# Minibinder mutations against dTDP-4-dehydrorhamnose 3,5-epimerase

The binder covered an exposed β-strand edge on dTDP-4-dehydrorhamnose 3,5-epimerase, together with the neighbouring strands and loops. This surface offered backbone hydrogen bonds, nonpolar patches and a cluster of charged side chains. All structures and binding effects described here came from computation rather than measurement.

Target sequence: MKMLRTALPGVVIVEPQVFGDERGWFMESFNAGRFEQGLQDLGLPPAGPFVQDNHSCSATGVLRGLHYQLPPHAQGKLVRVVKGSAFDVAVDIRRGSAHFGQWVGVELTADNRRQLWIPPGFAHGFLALEEDTHFLYKTTDVYARDCERAIRWDDAEIGIAWPLAGGTMPRVAAKDSAAPELKYAEAFG

Starting minibinder, 66 residues: GDEEREEQLEELLEQLKETFPGAKIELIESYPKGNYYIFSFNIYRYDKKTKKIDKLFIIVNRKKRR

Modelled complex:
């Protein structure tokens, strides 16, 4: 298992080790001890236990985000794609951070098997790049309706460069389309 | 403008080379957008286990320093 820093401090690419031959392949998709050790080796805070796993399926061009939960139910997320592909984004929304409003986007696919660690204090979203994209993720705290927040996916100050073909509009749920801009959102700090 | 963007690109390339040693890093595009610069990369690595070229696509932003 490899743990790779991104250009956004705190957000980590996780690459499972894959063992294979002519019959197929095997990977340890998650190992809690190795994951925590990897964060520690990078000088990052521990994730704590993952307590909920989520699974979604999205059509091509569906965009979900930008989502987060406020304290006391802030979430770290370890995300991956098991079928299809997605452009996955983490945005630093900690007001005291030197990287507040900065983001990184990483292509996650079933074939590349990459995962993204998105710590508490970051907003998360993704754009499905293929039909029937299956998105799986672990969270460090359970869903809490009263703590759930969203920020507009197309916020001009964040300026996420979503890889939308030909300037097409993404397919976005009404709740996400109605989300506030970062300027007016309840962020961390 | 272009001088700061090139300086930040050089910094990013050094970070990517450290993160992905031995990788071929291809800049797809770089441009200003609002208060940020946008940089898009393809990162190619030879995977010895699969004997295939692995591609990772990343987009990042960096805040203008002015």

Target residues are labelled as such throughout, and all others belong to the binder. In the starting model, binder strand 3 ran along the target's edge, with F57, I59 and N61 hydrogen bonding to the backbone of target E107, G105 and W103, respectively. R45 formed a salt bridge with target E15, and D54 formed one with target R114. Each design was made from the best one so far, called the current lead, and compared with it.

## Helix 1 and the strand pairing

T19I, in helix 1, was predicted to improve binding. Threonine had rested against target L4, whereas isoleucine lay against target R5 and T6. A larger, nonpolar side chain may have fitted this stretch better, and the design became the current lead.

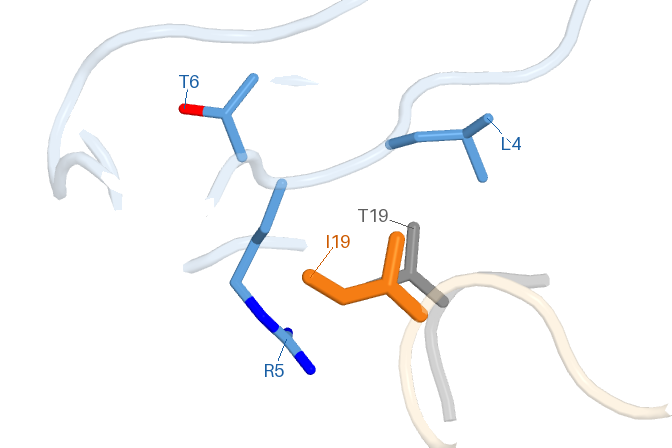
T19I beside target L4, R5 and T6, with the old side chain in gray, the new one in orange and target residues in blue. Dashes in these pictures mark polar contacts in a single prediction; some don't hold up in repeat predictions, and the text doesn't count them.

With F57L, in strand 3, modelled binding got better. Phenylalanine had touched target F87 and E107. Leucine kept the packing and backbone hydrogen bond with target E107, while elsewhere N61 gained a hydrogen bond to the backbone of target G101. The smaller side chain perhaps let the strand settle more comfortably. F57L was carried forward.

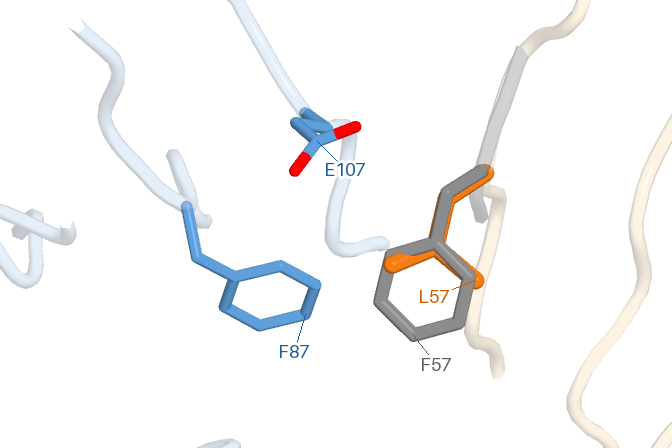
F57L beside target F87 and E107.

## Across the binder's sheet

Once S40A was introduced in strand 2, the binder was predicted to be about as tight as before. Neither serine nor alanine made a lasting contact with the target. Y36 picked up a contact with target G101 to no evident benefit, and the current lead was unchanged.

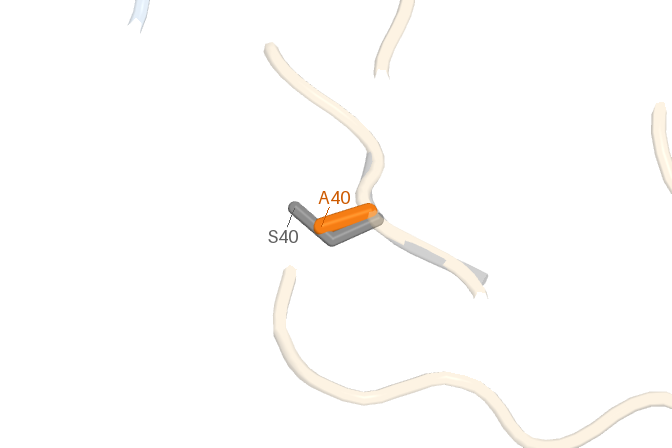
S40A, with no target residue near enough to be drawn.

When V60Q was made in strand 3, computed binding went down sharply. Valine had sat against target V104. Glutamine instead met target W103 through packing and a backbone hydrogen bond, and the binder shifted, separating F20 from target L4 and K33 from target G159. A long polar side chain probably suited this nonpolar spot poorly, and valine was retained.

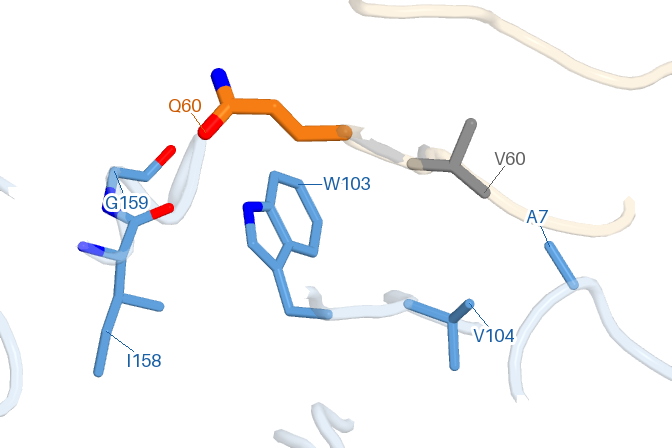
V60Q among target A7, W103, V104, I158 and G159.

Together, K24E in strand 1 and I38V in strand 2 were predicted to improve binding. Position 24 had no persistent target contact before or after, and valine lay against target W103 as isoleucine had. Nearby, Y36 gained a hydrogen bond to the backbone of target F100 and a contact with target G101. The sheet may have seated better, but neither mutation could be credited alone. Both entered the current lead.

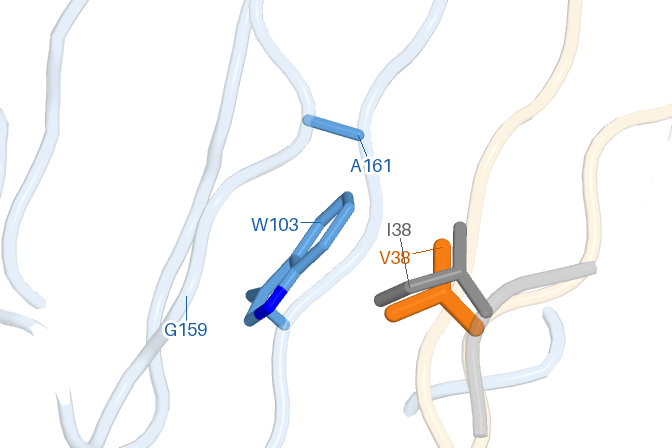
I38V beside target W103, G159 and A161.

## Along strand 3

With L56W and L57I together, predicted binding got much worse. In the current lead, L56 had leaned on target R114, while L57 touched target F87 and paired with the backbone of target E107. The variant could not be placed reliably, so its contacts were unknown. Either the bulk of tryptophan or the branching of isoleucine near the backbone might have disturbed the pairing. Neither was kept.

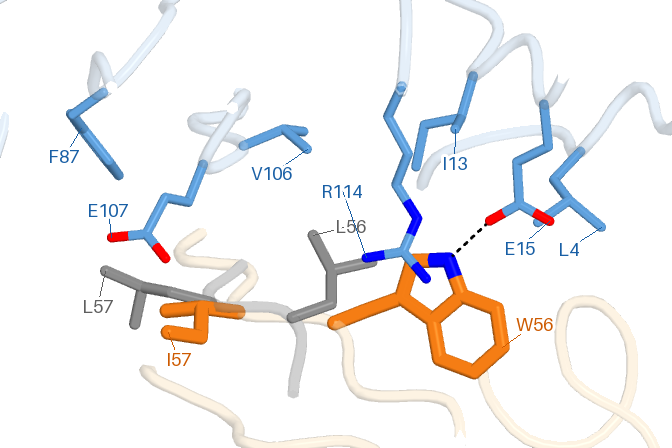
L56W and L57I near target I13, F87, E107 and R114.

Once V60Q was introduced again, now alongside K24E and I38V, the design became a far weaker binder in the prediction. Valine's contacts with target A7 and V104 gave way to packing and a hydrogen bond with target W103. The binder shifted again, taking I19 off target T6 and F20 off target L4. The new hydrogen bond apparently could not make up for the poorer fit, and the mutation was dropped.

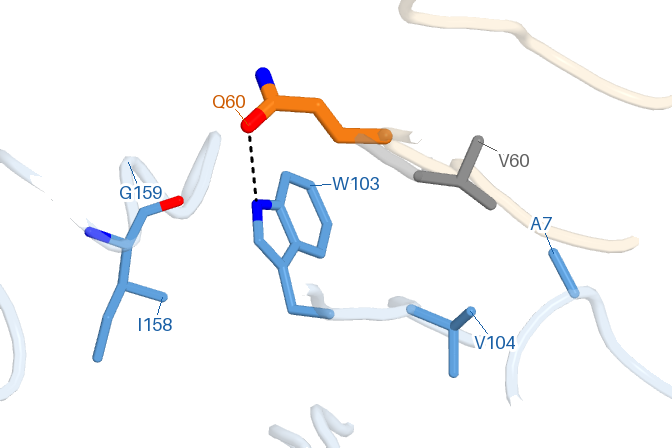
V60Q near target A7, W103 and V104.

## Strand 2 and the far end of the pairing

When Y36W was made in strand 2, computed binding went up. Tyrosine had touched target G101 and hydrogen bonded to the backbone of target F100. Tryptophan covered target G101 and Q102 and bonded to the backbone of target E157. Its broad ring and NH donor plausibly let one residue engage both a strand and an adjacent loop. This design became the current lead.

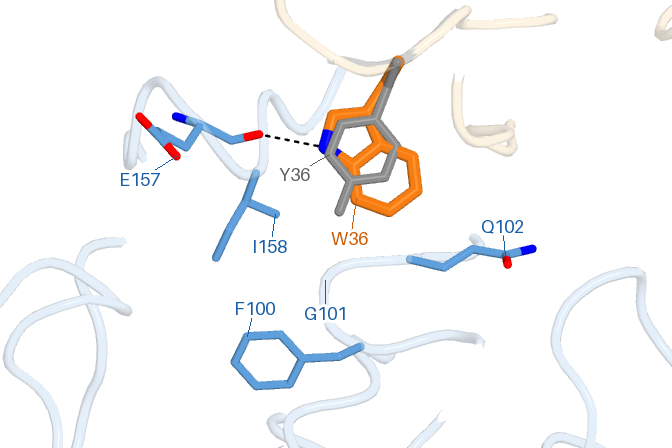
Y36W among target F100, G101, Q102, E157 and I158.

R45D, also in strand 2, was predicted to compromise binding severely. Arginine had formed a salt bridge with target E15, despite lying near the positive target residues K2 and R114. With aspartate, no dependable binding arrangement emerged. Reversing the charge probably turned attraction to target E15 into repulsion, besides shortening the side chain's reach. Arginine stayed.

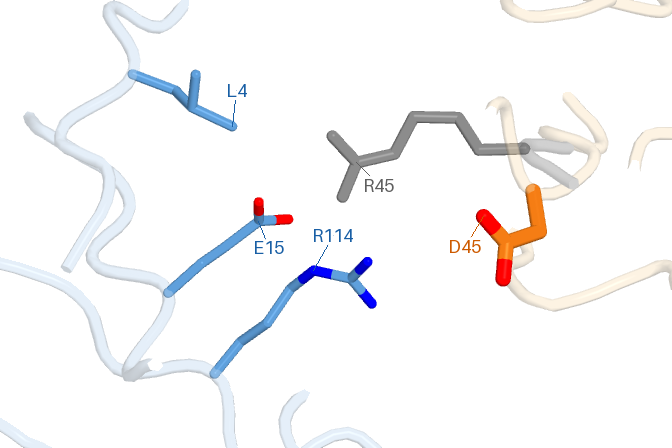
R45D overlaid on the earlier design's pose, near target L4, E15 and R114.

With I58S and N61Y, both in strand 3, modelled binding got far worse. I58 had only grazed the target, whereas N61 had made a network of hydrogen bonds with target G101, Q102 and W103. In the shifted complex, serine touched target W103 and paired with the backbone of target G105, while tyrosine lay against target A7 and Q102 without those hydrogen bonds. Losing the network was a plausible cause, although the two effects could not be separated. Both mutations were discarded.

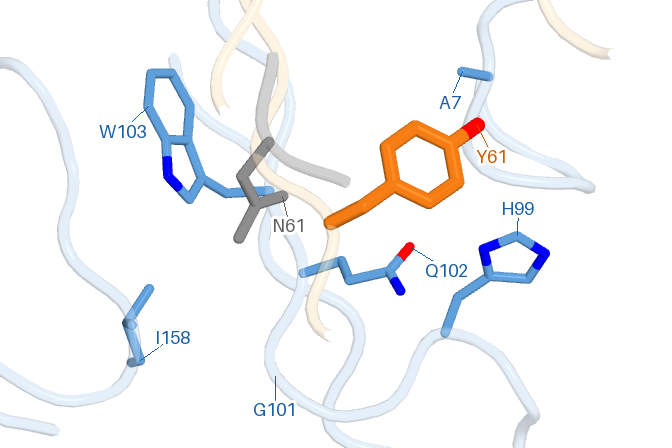
N61Y near target A7, G101, Q102 and W103.

## The charged cluster and its neighbours

Once L56K was introduced, the binder was expected to be much weaker. Leucine had rested against target R114, and the lysine variant had no trustworthy placement. A positive charge beside that arginine was probably unfavourable, so leucine remained.

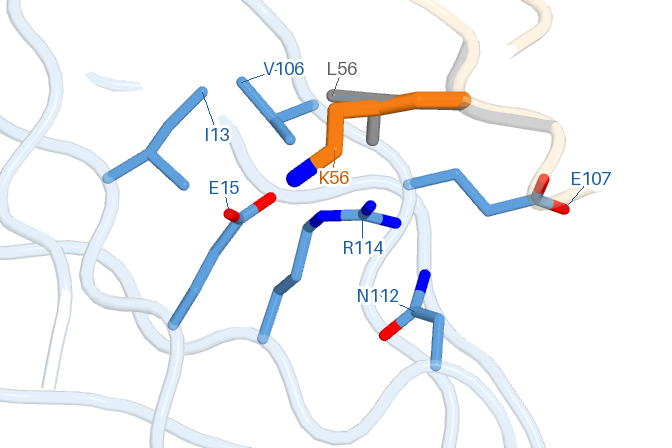
L56K overlaid on the earlier design's pose, near target I13, E15, E107 and R114.

When L57F restored the starting residue, computed binding went down. Both side chains touched target F87 and E107 and kept the backbone pairing, so local contacts did not explain the difference. Further along, N61 lost the hydrogen bond to target G101 that had appeared with F57L, suggesting an effect on how the whole strand sat. The current lead kept L57.

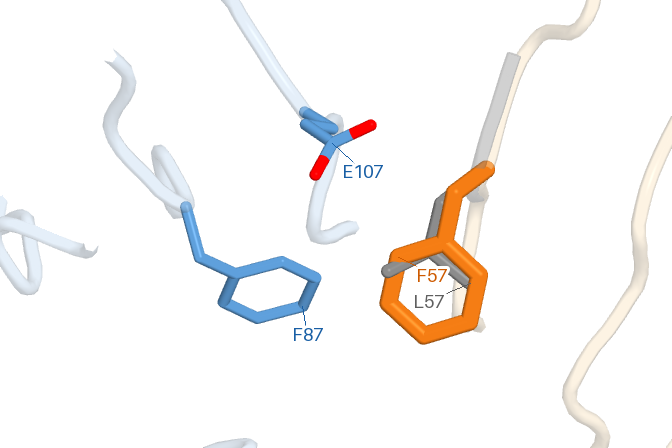
L57F beside target F87 and E107.

## The flanks of the paired strands

Q15T and I19W, both in helix 1, were predicted to compromise binding heavily. Glutamine had brushed target T6 and A7, but threonine held no lasting contact. Tryptophan spread over target R5, T6 and A7, where isoleucine had touched only target T6, and L57 lost its backbone hydrogen bond with target E107. The large ring may have strained the pairing from a distance, though Q15T could also have contributed. The pair was not kept.

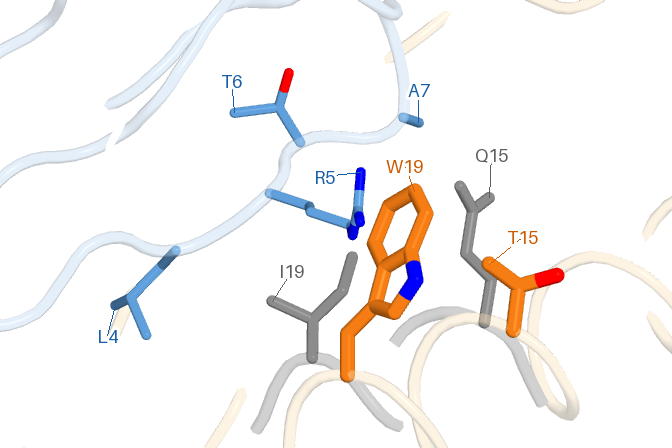
Q15T and I19W beside target L4, R5, T6 and A7.

With R45Y and V60M, predicted binding got worse. Tyrosine exchanged the salt bridge to target E15 for packing and a hydrogen bond with target R114. Methionine kept valine's contact with target A7 and added target V104, while N61 lost a hydrogen bond to target Q102. The missing salt bridge may have outweighed the gains, but neither mutation was tested alone. The current lead stood.

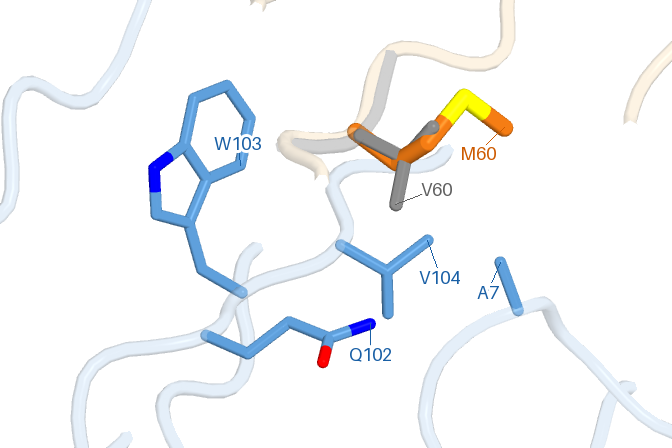
V60M among target A7, Q102, W103 and V104.

Once W36T was introduced, the modelled binder became far weaker. Tryptophan had spanned target G101, Q102 and E157, whereas threonine made no stable contact and was probably too short to reach. N61 also lost its hydrogen bonds to target G101 and Q102, although it gained one to target I158. Tryptophan was retained.

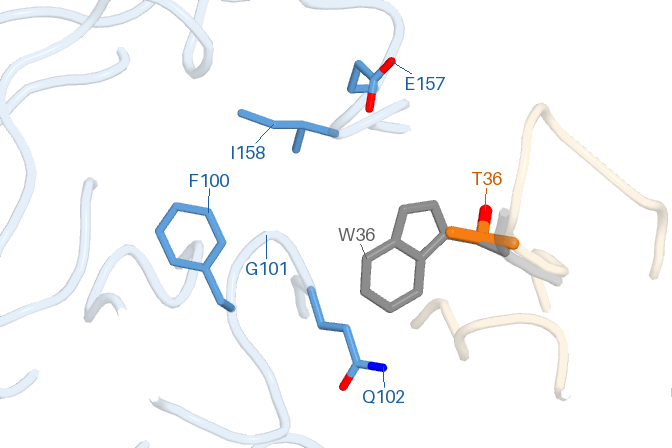
W36T near target G101, Q102 and E157.

## Strand 3 and the helix contact

When L56E was made, computed binding went down. Glutamate kept leucine's packing against target R114 and added a salt bridge to it, but also came close to the negative target E15. Taken with L56K, this suggested that a site bordered by both charges suited neutral leucine better than either charged residue. The mutation was dropped.

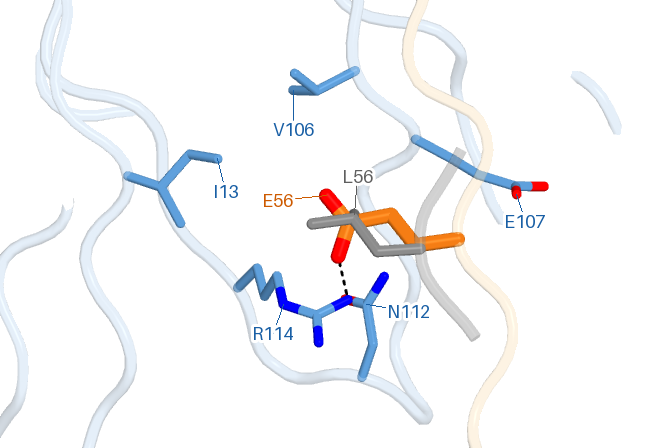
L56E near target I13, V106, E107, N112 and R114.

L57M was predicted to leave binding essentially untouched. Methionine reproduced leucine's contacts with target F87 and E107, including the backbone hydrogen bond. A flexible nonpolar side chain of similar size seemed an adequate substitute, but the current lead kept leucine.

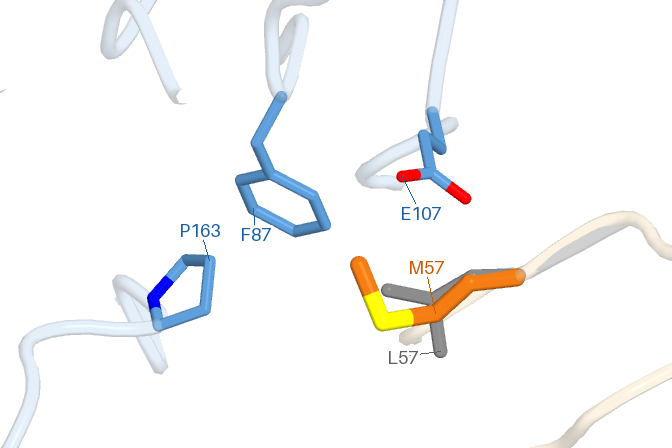
L57M beside target F87, E107 and P163.

With I19D, modelled binding got worse. Isoleucine had rested on target T6, whereas aspartate touched target R5 without forming a salt bridge. Q15 gained a hydrogen bond to the backbone of target T6, but N61 lost its bond to target G101. Placing an unpaired charge where a nonpolar contact had been was probably costly, and I19D was not adopted.

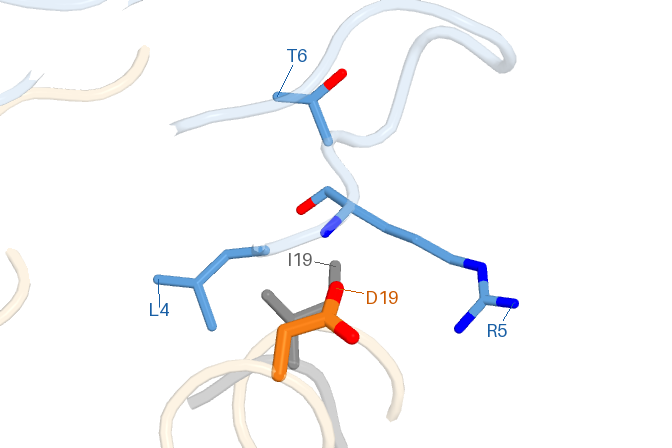
I19D beside target L4, R5 and T6.

## The whole interface

The best design overall was the one produced by Y36W, which also carried T19I, K24E, I38V and F57L. It was predicted to bind far better than the starting minibinder, and its interface was modelled with confidence.

Final sequence: GDEEREEQLEELLEQLKEIFPGAEIELIESYPKGNWYVFSFNIYRYDKKTKKIDKLLIIVNRKKRR

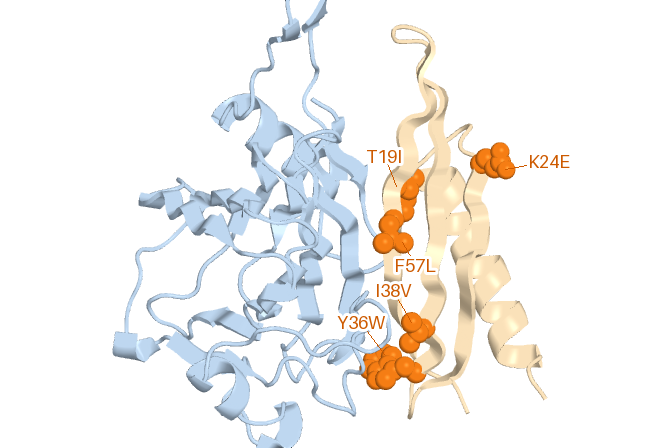
The final complex, with the target in pale blue, the binder in pale orange and side chains that differ from the start as orange spheres.

The predictions favoured a binder strand paired with the target's edge from G101 to E107, held by backbone hydrogen bonds at binder positions 57, 59 and 61. Along that strand, they preferred neutral leucine at 56, leucine or methionine at 57, and compact, nonpolar valine at 60. The best design also kept I59 against target F87, W103 and A161, the hydrogen bonds of N61, and the salt bridge from D54 to target R114, although none of these residues was mutated alone.

Around the strand, the predictions favoured tryptophan at 36 to span target G101, Q102 and E157, arginine at 45 to pair with target E15, and a medium-sized nonpolar residue such as isoleucine at 19. They argued against either charge at 56, aspartate at 19 or 45, phenylalanine at 57, glutamine at 60 and a short side chain such as threonine at 36. Tryptophan at 19 or 56 and tyrosine at 61 also looked risky, but each was seen only alongside a second mutation.